The starting design is a 66-residue helical minibinder set against a cupin domain-containing protein from Thiotrichales. Nothing here was measured in the lab: every structure and every outcome is a computer prediction.

Target sequence: MVRRIITSTNQQGKSYIMEDSTVSNVQIPLANIDSNLKFHNLWVTNEMPVKINLQREEDPTKDVYVSTSPQKNGSMFRIVDYPPEHKLIDTVRNFSKEELEKFEKQVGVKLDYEANHPFMHSTKSIDFGIVLSGEIYLILDEEEVFLKAGDVVIQRGTNHSWANRSDNICQMAYVLLDAELISNKH

Starting binder: MSRRERIDRRLQEIFERMASGEATLEEVMEELDLDDEDDAAIRRFLGSMPPGMFIIAMPILARQRQ

Structure prediction before any mutation:
């Protein structure tokens, strides 16, 4: 469970606690497969600089289904519970190419069968990650890095995945900022 | 039921329908006939998922039914 505190300014210009509660926007998109994979959505923005409305209380996560990457010019603040992956990965490794190709056609995407991890992906964002509890591996194309509580990662739009190879849930905090990848080559 | 809980349930339904048959994502979305806000939210979420996570969910569910 994640406690979230939101502050605000009243009509007299004084600060107060607008909300002190357990985070209610918890998404479990693979509940039929592993309900321990949980996305605790803390805040989202959709422009920079962020506009803070002084005339009303706001919670941009109320009644919103949050994407896994920020919107254009936006940001996300979230905590993710990563369950142990051993059983899932063993199952995935036993899929035939024919099984996977069927679902590729149904979805309209193509997998990289040479990828170091089945969940390798990239987003056009800069991500600030902190391990809050437990342990996890950051999987890159050229290497992997073991991380434990207190370790931090700056993800610069790189192809990656997170692999919990332990027996316990790992909890990560993330702030993601929408980014553009630029090249100096012509 | 909150909107978040409703959308989580619809995502599970999408994965299950695709796992049990030949329907494409678009065909399943058309069959569900969601309101515009829920449809857009689901499409944004699915488009932002790691592709491997999305595709692997379906054969896992298909094997569980056998």
């Amino acid at each position: 469970m994640v406690r979230r505190i939101i502050t605000s300014t009243n009509q007299q210009g004084k600060s107060y606690i607008m909300e002190d509660s357990t985070v209610s926007n918890v998404q479990i998109p693979l509940a039929n497969i592993d309900s321990n994979l949980k996305f605790h959505n803390l805040w989202v923005t959709n422009e920079m600089p962020v506009k803070i409305n002084l005339q009303r209380e706001e919670d941009p996560t109320k009644d919103v289904y949050v994407s896994t990457s920020p919107q254009k010019n936006g940001s996300m603040f979230r905590i993710v519970d990563y369950p142990p992956e051993h059983k899932l990965i063993d199952t995935v490794r036993n899929f035939s190419k024919e099984e996977l190709e069927k679902f590729e056609k149904q979805v309209g995407v193509k997998l990289d069968y040479e990828a170091n991890h089945p969940f390798m992906h990239s987003t056009k964002s800069i991500d600030f990650g902190i391990v809050l509890s437990g342990e996890i591996y950051l999987i890159l194309d050229e290497e992997e890095v073991f991380l434990k509580a207190g370790d931090v990662v700056i993800q610069r739009g790189t192809n990656h995945s997170w692999a919990n190879r332990s027996d316990n849930i790992c909890q990560m905090a993330y702030v993601l900022l929408d980014a553009e990848l630029i090249s100096n080559k012509h | 039921m909150s909107r978040r809980e409703r959308i989580d349930r619809r995502l599970q339904e999408i994965f299950e329908r695709m796992a049990s048959g030949e329907a494409t994502l678009e065909e399943v979305m058309e069959e569900l006939d969601l309101d515009d806000e829920d449809d857009a939210a689901i499409r944004r979420f699915l488009g932002s998922m790691p592709p491997g996570m999305f595709i692997i969910a379906m054969p896992i569910l298909a094997r569980q039914r056998q």

The binder's first helix lies along the target's loop from Asn25 to Asn32 and against its Tyr65. The turn after that helix hydrogen-bonds through its backbone to the target's Lys102 and Gln106, while the third helix reaches the target's Thr68. The fourth helix rests on a greasy target surface that includes Phe95, Phe103, Val107 and Phe119.

## Positions 19, 21 and 61

What happens with phenylalanine in place of Ala19, isoleucine in place of Gly21 and histidine in place of Leu61? Ala19 grazes the target's Lys102 and Phe103, the Gly21 backbone bonds to Lys102, and Leu61 rests on the target's Asn32 and Ile33.

Result: Predicted binding is far weaker, and the variant has no reliable placement. Isoleucine may strain a turn that suits glycine, but any of the three mutations could be responsible.

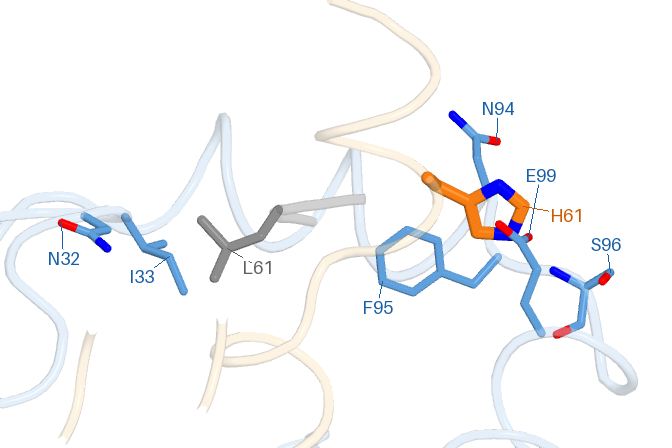
Histidine in place of Leu61, overlaid on the earlier design's pose near the target's Asn32, Ile33 and Phe95, with the old side chain gray, the new one orange and target residues blue. Dashes in these pictures mark polar contacts in a single prediction; the description keeps to bonds found in a majority of the models.

## Position 25

How does the binder fare with methionine in place of Leu25? This leucine, in the second helix, makes a backbone-to-backbone hydrogen bond with the target's Gln106.

Result: The modelled interface deteriorates sharply, leaving no dependable pose. Methionine could make the same backbone bond, so the contact does not explain the loss. Leucine's branched shape may help hold the backbone in position.

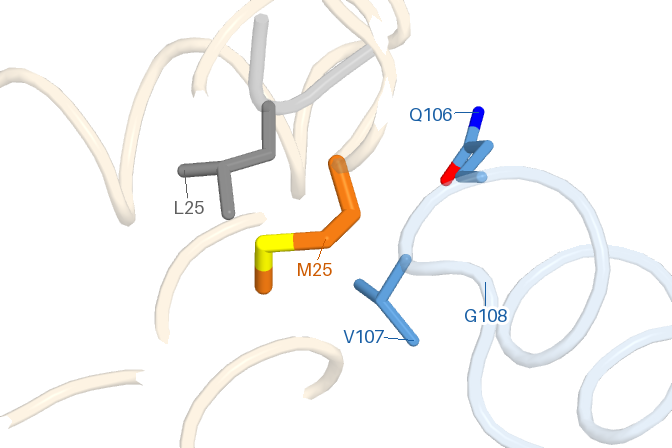
Methionine in place of Leu25, beside the target's Gln106, Val107 and Gly108.

## Positions 4 and 45

What about lysine in place of Arg4 and methionine in place of Phe45? Arg4 bonds to the target's backbone at Ser24 and Val26. Phe45 sits against the target's Pro29, Tyr65, Ser67 and Thr68.

Result: This is a much poorer predicted binder, with an uncertain position on the target. Trading a rigid aromatic ring for a flexible chain may loosen the packing, though the lysine's part cannot be separated out.

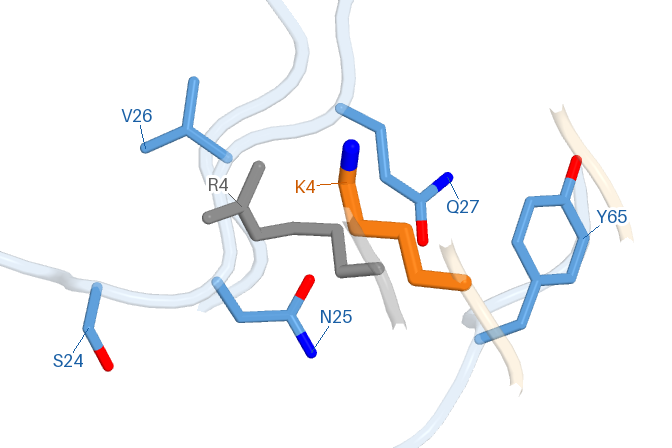
Lysine in place of Arg4, near the target's Ser24 to Gln27 and Tyr65.

## Position 48

What does threonine in place of Ser48 do? The serine hydrogen-bonds to both the backbone and the side chain of the target's Thr68.

Result: No convincing pose emerges, and predicted binding is much weaker. Threonine keeps the hydroxyl, so its extra methyl group may crowd the site or disturb the end of the helix.

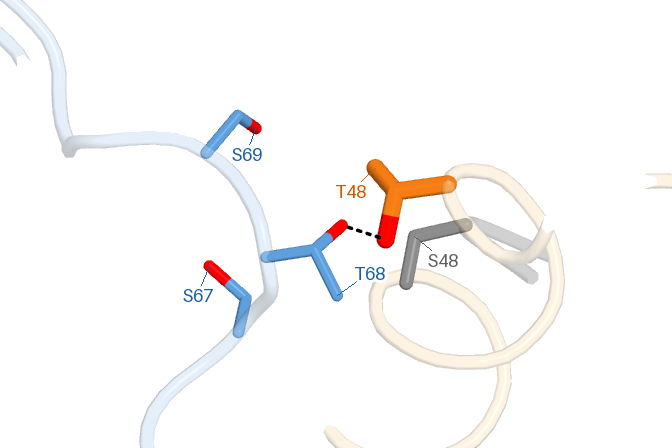
Threonine in place of Ser48, beside the target's Ser67, Thr68 and Ser69.

## Position 59

What follows from alanine in place of Pro59? The proline sits within the fourth helix, against the target's Phe95 and Phe103.

Result: The modelled interface improves, and this becomes the best design so far. Alanine touches both rings too. The binder's Pro51 now reaches the target's Val109, and its Met58 reaches Gln106 and Val107. Alanine supplies the backbone NH that proline lacks, which probably lets the helix settle more evenly.

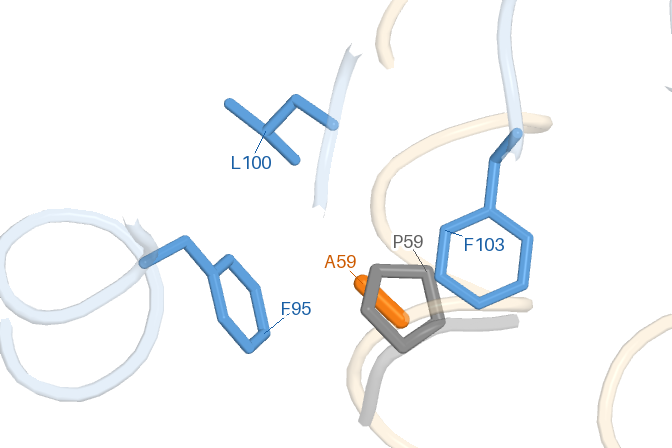
Alanine in place of Pro59, with the target's Phe95, Leu100 and Phe103.

## Positions 52, 57 and 63

With Ala59 kept, what comes of glutamate in place of Gly52, methionine in place of Ala57 and glutamate in place of Arg63? Gly52 brushes the target's Leu111, Pro118 and Phe119, and Ala57 its Leu30 and Ile33. Arg63 forms a salt bridge with the target's Glu99.

Result: Predicted binding is far weaker, with no trustworthy pose. Glutamate at 63 would face a like charge, and the other two mutations add bulk where space may be short. Any of these could contribute.

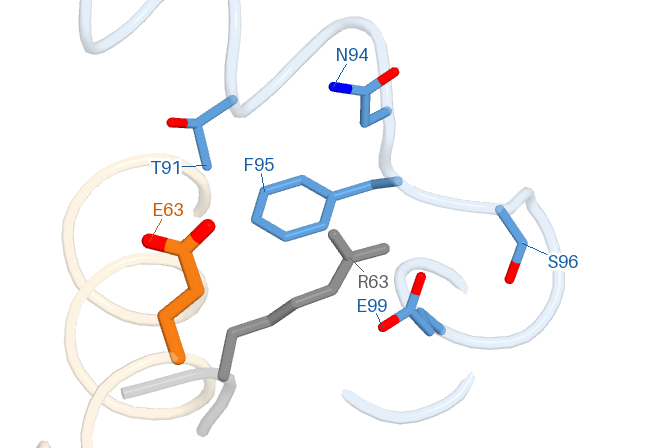
Glutamate in place of Arg63, overlaid on the earlier design's pose near the target's Asn94, Phe95 and Glu99.

## Positions 21 and 50

How do asparagine in place of Gly21 and threonine in place of Pro50 affect the fit? The glycine's backbone now bonds to the target's Lys102 and Gln106. The proline leans on the target's Phe119 and His121.

Result: The modelled interface deteriorates badly. Asn21 loses the bond to Lys102, Thr50 loses Phe119, and the binder's Arg63 no longer pairs with the target's Glu99. Glycine and proline both shape loops, so either replacement might shift the neighbouring helices.

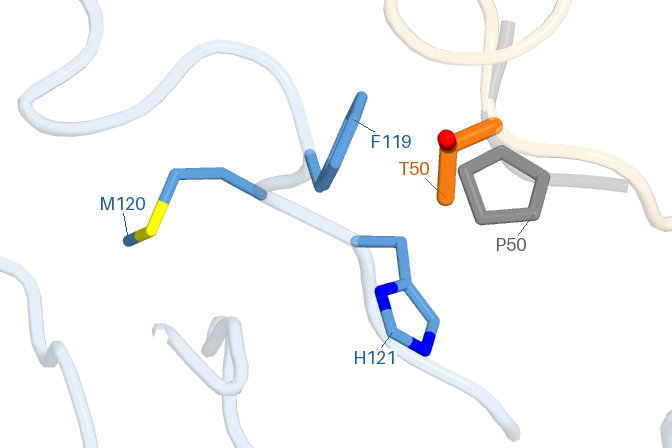
Threonine in place of Pro50, beside the target's Phe119, Met120 and His121.

## Positions 44, 55 and 61

What is the effect of histidine in place of Arg44, histidine in place of Ile55 and asparagine in place of Leu61? Arg44 touches the target's Ser67, and Leu61 its Ile33. Ile55 nestles among the target's Leu100, Phe103, Val107, Val109 and Leu111.

Result: The variant is a far poorer predicted binder. His44 gains a hydrogen bond to Ser67, but His55 loses Leu100, Val107 and Val109, and Asn61 only skims Ile33. Polar side chains on these greasy surfaces probably cost more than the new bond returns.

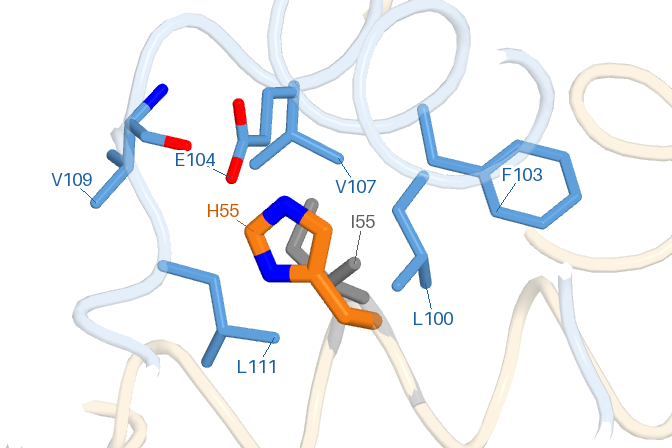
Histidine in place of Ile55, among the target's Leu100, Phe103, Val107, Val109 and Leu111.

## Positions 4 and 54

What changes with glutamine in place of Arg4 and isoleucine in place of Phe54? Arg4 lies along the target's Asn25 to Gln27 and Tyr65, bonding to the Val26 backbone. Phe54 touches the target's Val107.

Result: Predicted binding is stronger, and both mutations join the best design so far. Gln4 stays against Asn25 and Gln27 without the backbone bond, and Ile54 keeps Val107. The binder's Asp8 gains the target's Gln27 and Pro29, and its Leu25 gains Val107. Smaller side chains may let the helices reseat, though neither mutation can be credited alone.

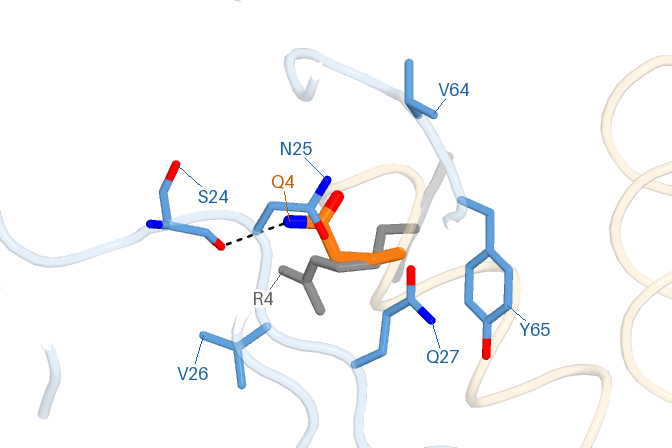
Glutamine in place of Arg4, near the target's Asn25, Val26, Gln27 and Tyr65.

## Positions 3, 11 and 22

What about lysine in place of Arg3, isoleucine in place of Leu11 and aspartate in place of Glu22? Arg3 bonds to the backbone of the target's Asp63, Leu11 rests on its Tyr65, and Glu22 has no lasting contact.

Result: This is a better predicted binder, and all three mutations carry forward. Lys3 keeps the Asp63 bond, Ile11 touches the target's Pro29 as well as Tyr65, and Asp22 just reaches the target's Lys102 and Gln106. The broader packing of Ile11 is a plausible cause, but it is not tested alone.

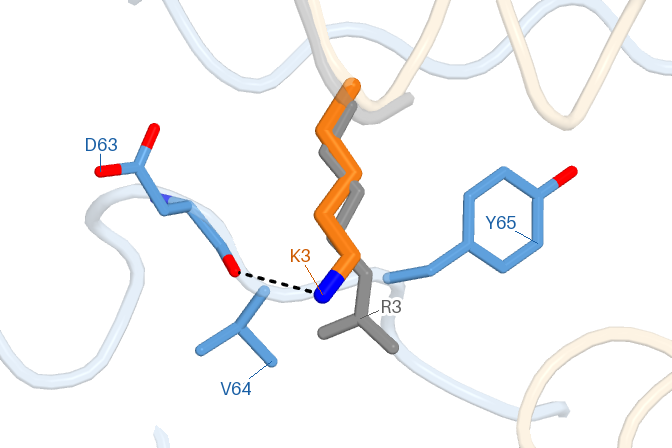
Lysine in place of Arg3, beside the target's Asp63, Val64 and Tyr65.

## Position 24

Does asparagine in place of Thr24 make a difference? This loop residue lies against the target's Gln106.

Result: Predicted binding is essentially unchanged, so Thr24 stays. Asparagine keeps the contact, suggesting that either small polar residue suits this spot. A new salt bridge between the binder's Asp22 and the target's Lys102 brings no net gain.

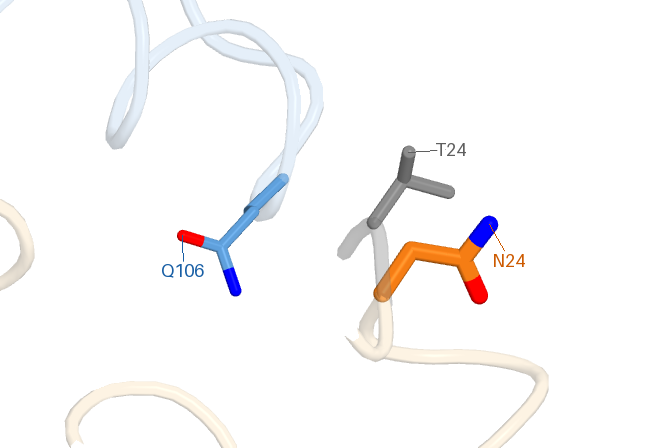
Asparagine in place of Thr24, beside the target's Gln106.

## Positions 7, 11 and 55

What happens with tyrosine in place of both Ile7 and Ile11, and arginine in place of Ile55? Ile7 and Ile11 meet the target's Tyr65, with Ile11 also on Pro29. Ile55 contacts the target's Phe103, Glu104, Val107 and Leu111.

Result: The modelled interface deteriorates severely, and the binder cannot be placed with confidence. Arginine would bring a charge into a largely hydrophobic pocket, and the tyrosines may crowd Tyr65. Their separate effects are unknown.

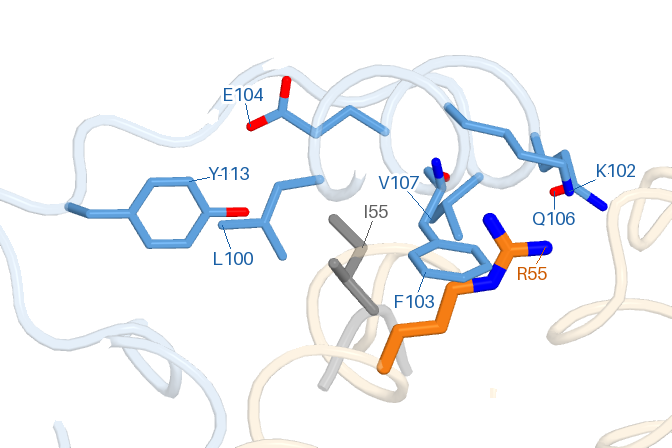
Arginine in place of Ile55, overlaid on the earlier design's pose near the target's Phe103, Glu104 and Val107.

## Position 18

How does glutamine in place of Met18 fare? The methionine's backbone hydrogen-bonds to the target's Gln106.

Result: Predicted binding is weaker, and Met18 stays. Glutamine keeps that bond and adds one to the Gln106 backbone, but the binder's Thr24 and Leu25 lose their packing on the target's Gln106 and Val107. Methionine's nonpolar side chain may help organise this corner of the binder.

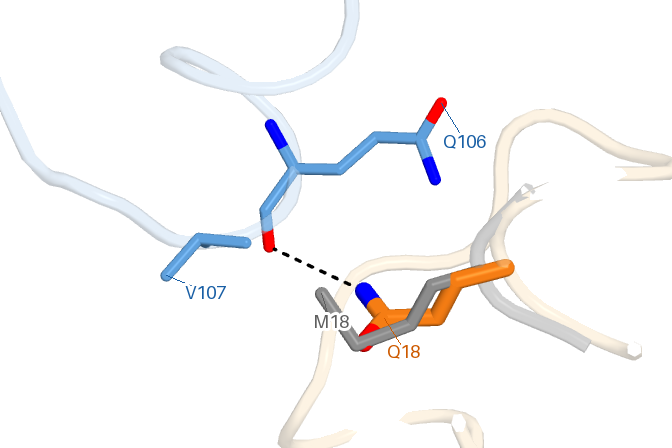
Glutamine in place of Met18, beside the target's Gln106 and Val107.

## Position 56

What does methionine in place of Ile56 do? The isoleucine sits against the target's Val92, Pro118 and Phe119.

Result: The modelled interface holds about level, and Ile56 remains. Methionine keeps those neighbours and also reaches the target's Leu88. The site seems to accept either hydrophobic shape without rewarding the extra reach.

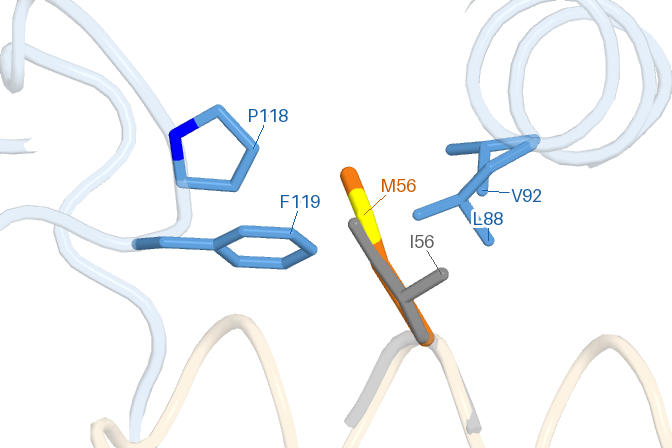
Methionine in place of Ile56, among the target's Leu88, Val92, Pro118 and Phe119.

## Positions 12, 34 and 48

What follows from arginine in place of Gln12, proline in place of Leu34 and alanine in place of Ser48? Gln12 bonds to the target's Ile28 backbone and touches its Ala31 and Asn32. Leu34 has no regular target contact, and Ser48 bonds to the target's Thr68.

Result: The variant is a much poorer predicted binder. Arg12 only grazes Asn32, Ala48 touches Thr68 without the hydrogen bond, and the binder's Asp8 loses its hold on Ile28. The lost bonds are a likely cause, although Pro34, still away from the target, could also alter the fold.

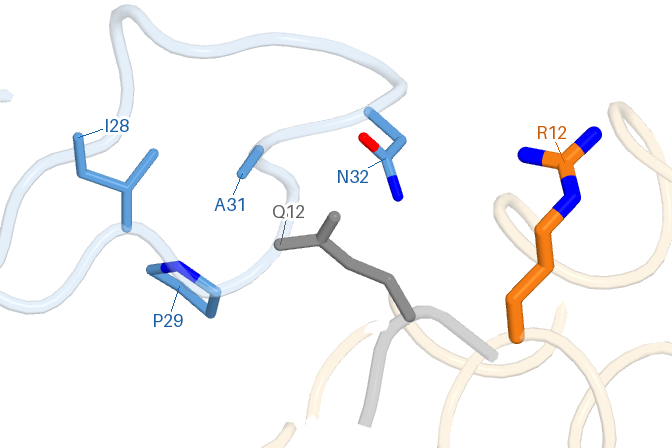
Arginine in place of Gln12, near the target's Ile28, Pro29, Ala31 and Asn32.

## Position 54

What about valine in place of Ile54? The isoleucine rests on the target's Val107.

Result: Predicted binding stays about the same, and Ile54 is retained. Valine still reaches Val107, so a small branched side chain appears sufficient.

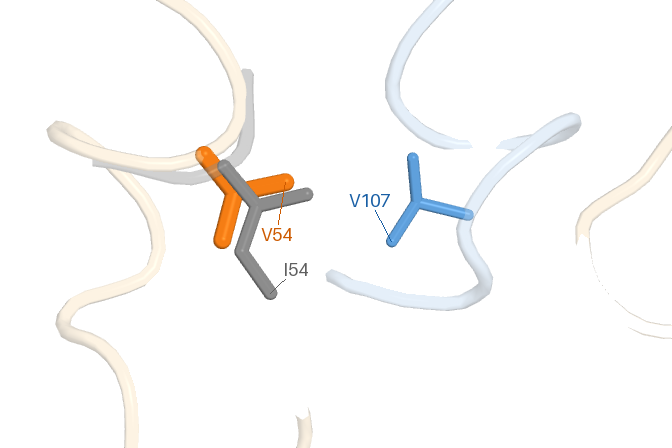
Valine in place of Ile54, beside the target's Val107.

## What this target wants

The best design overall carries Lys3, Gln4, Ile11, Asp22, Ile54 and Ala59. It is a far better predicted binder than the start, and its interface is modelled with confidence.

Final binder: MSKQERIDRRIQEIFERMASGDATLEEVMEELDLDDEDDAAIRRFLGSMPPGMIIIAMAILARQRQ

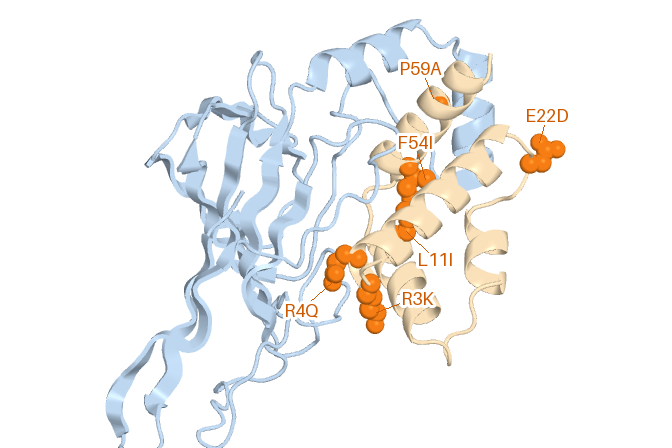
The whole final complex, with the target pale blue, the binder pale orange and the side chains that differ from the start as orange spheres.

The predictions favor a hydrophobic fourth helix against the target's Phe95, Phe103, Val107 and Phe119. On the binder, that means alanine over proline at 59, isoleucine or valine at 54, and isoleucine or methionine at 56. Ile55 and Leu61 look worth keeping, although their polar replacements were only tried alongside other mutations.

Around the target's Pro29 and Tyr65, the favored design packs Ile7, Ile11 and Phe45. Its polar anchors are Asp8 and Gln12 on the target's Ile28 backbone, Ser48 on the target's Thr68, and Arg63 opposite the target's Glu99. The binder's turn bonds to the target's Gln106 through its backbone, and the predictions favor keeping Met18, Gly21 and Leu25 there, with threonine or asparagine at 24.

They argue against putting polar or charged groups into the greasy patch, or chasing an extra hydrogen bond at the expense of packing. They also warn against assuming that a similar residue is safe: methionine at 25 and threonine at 48 each weaken predicted binding greatly on their own.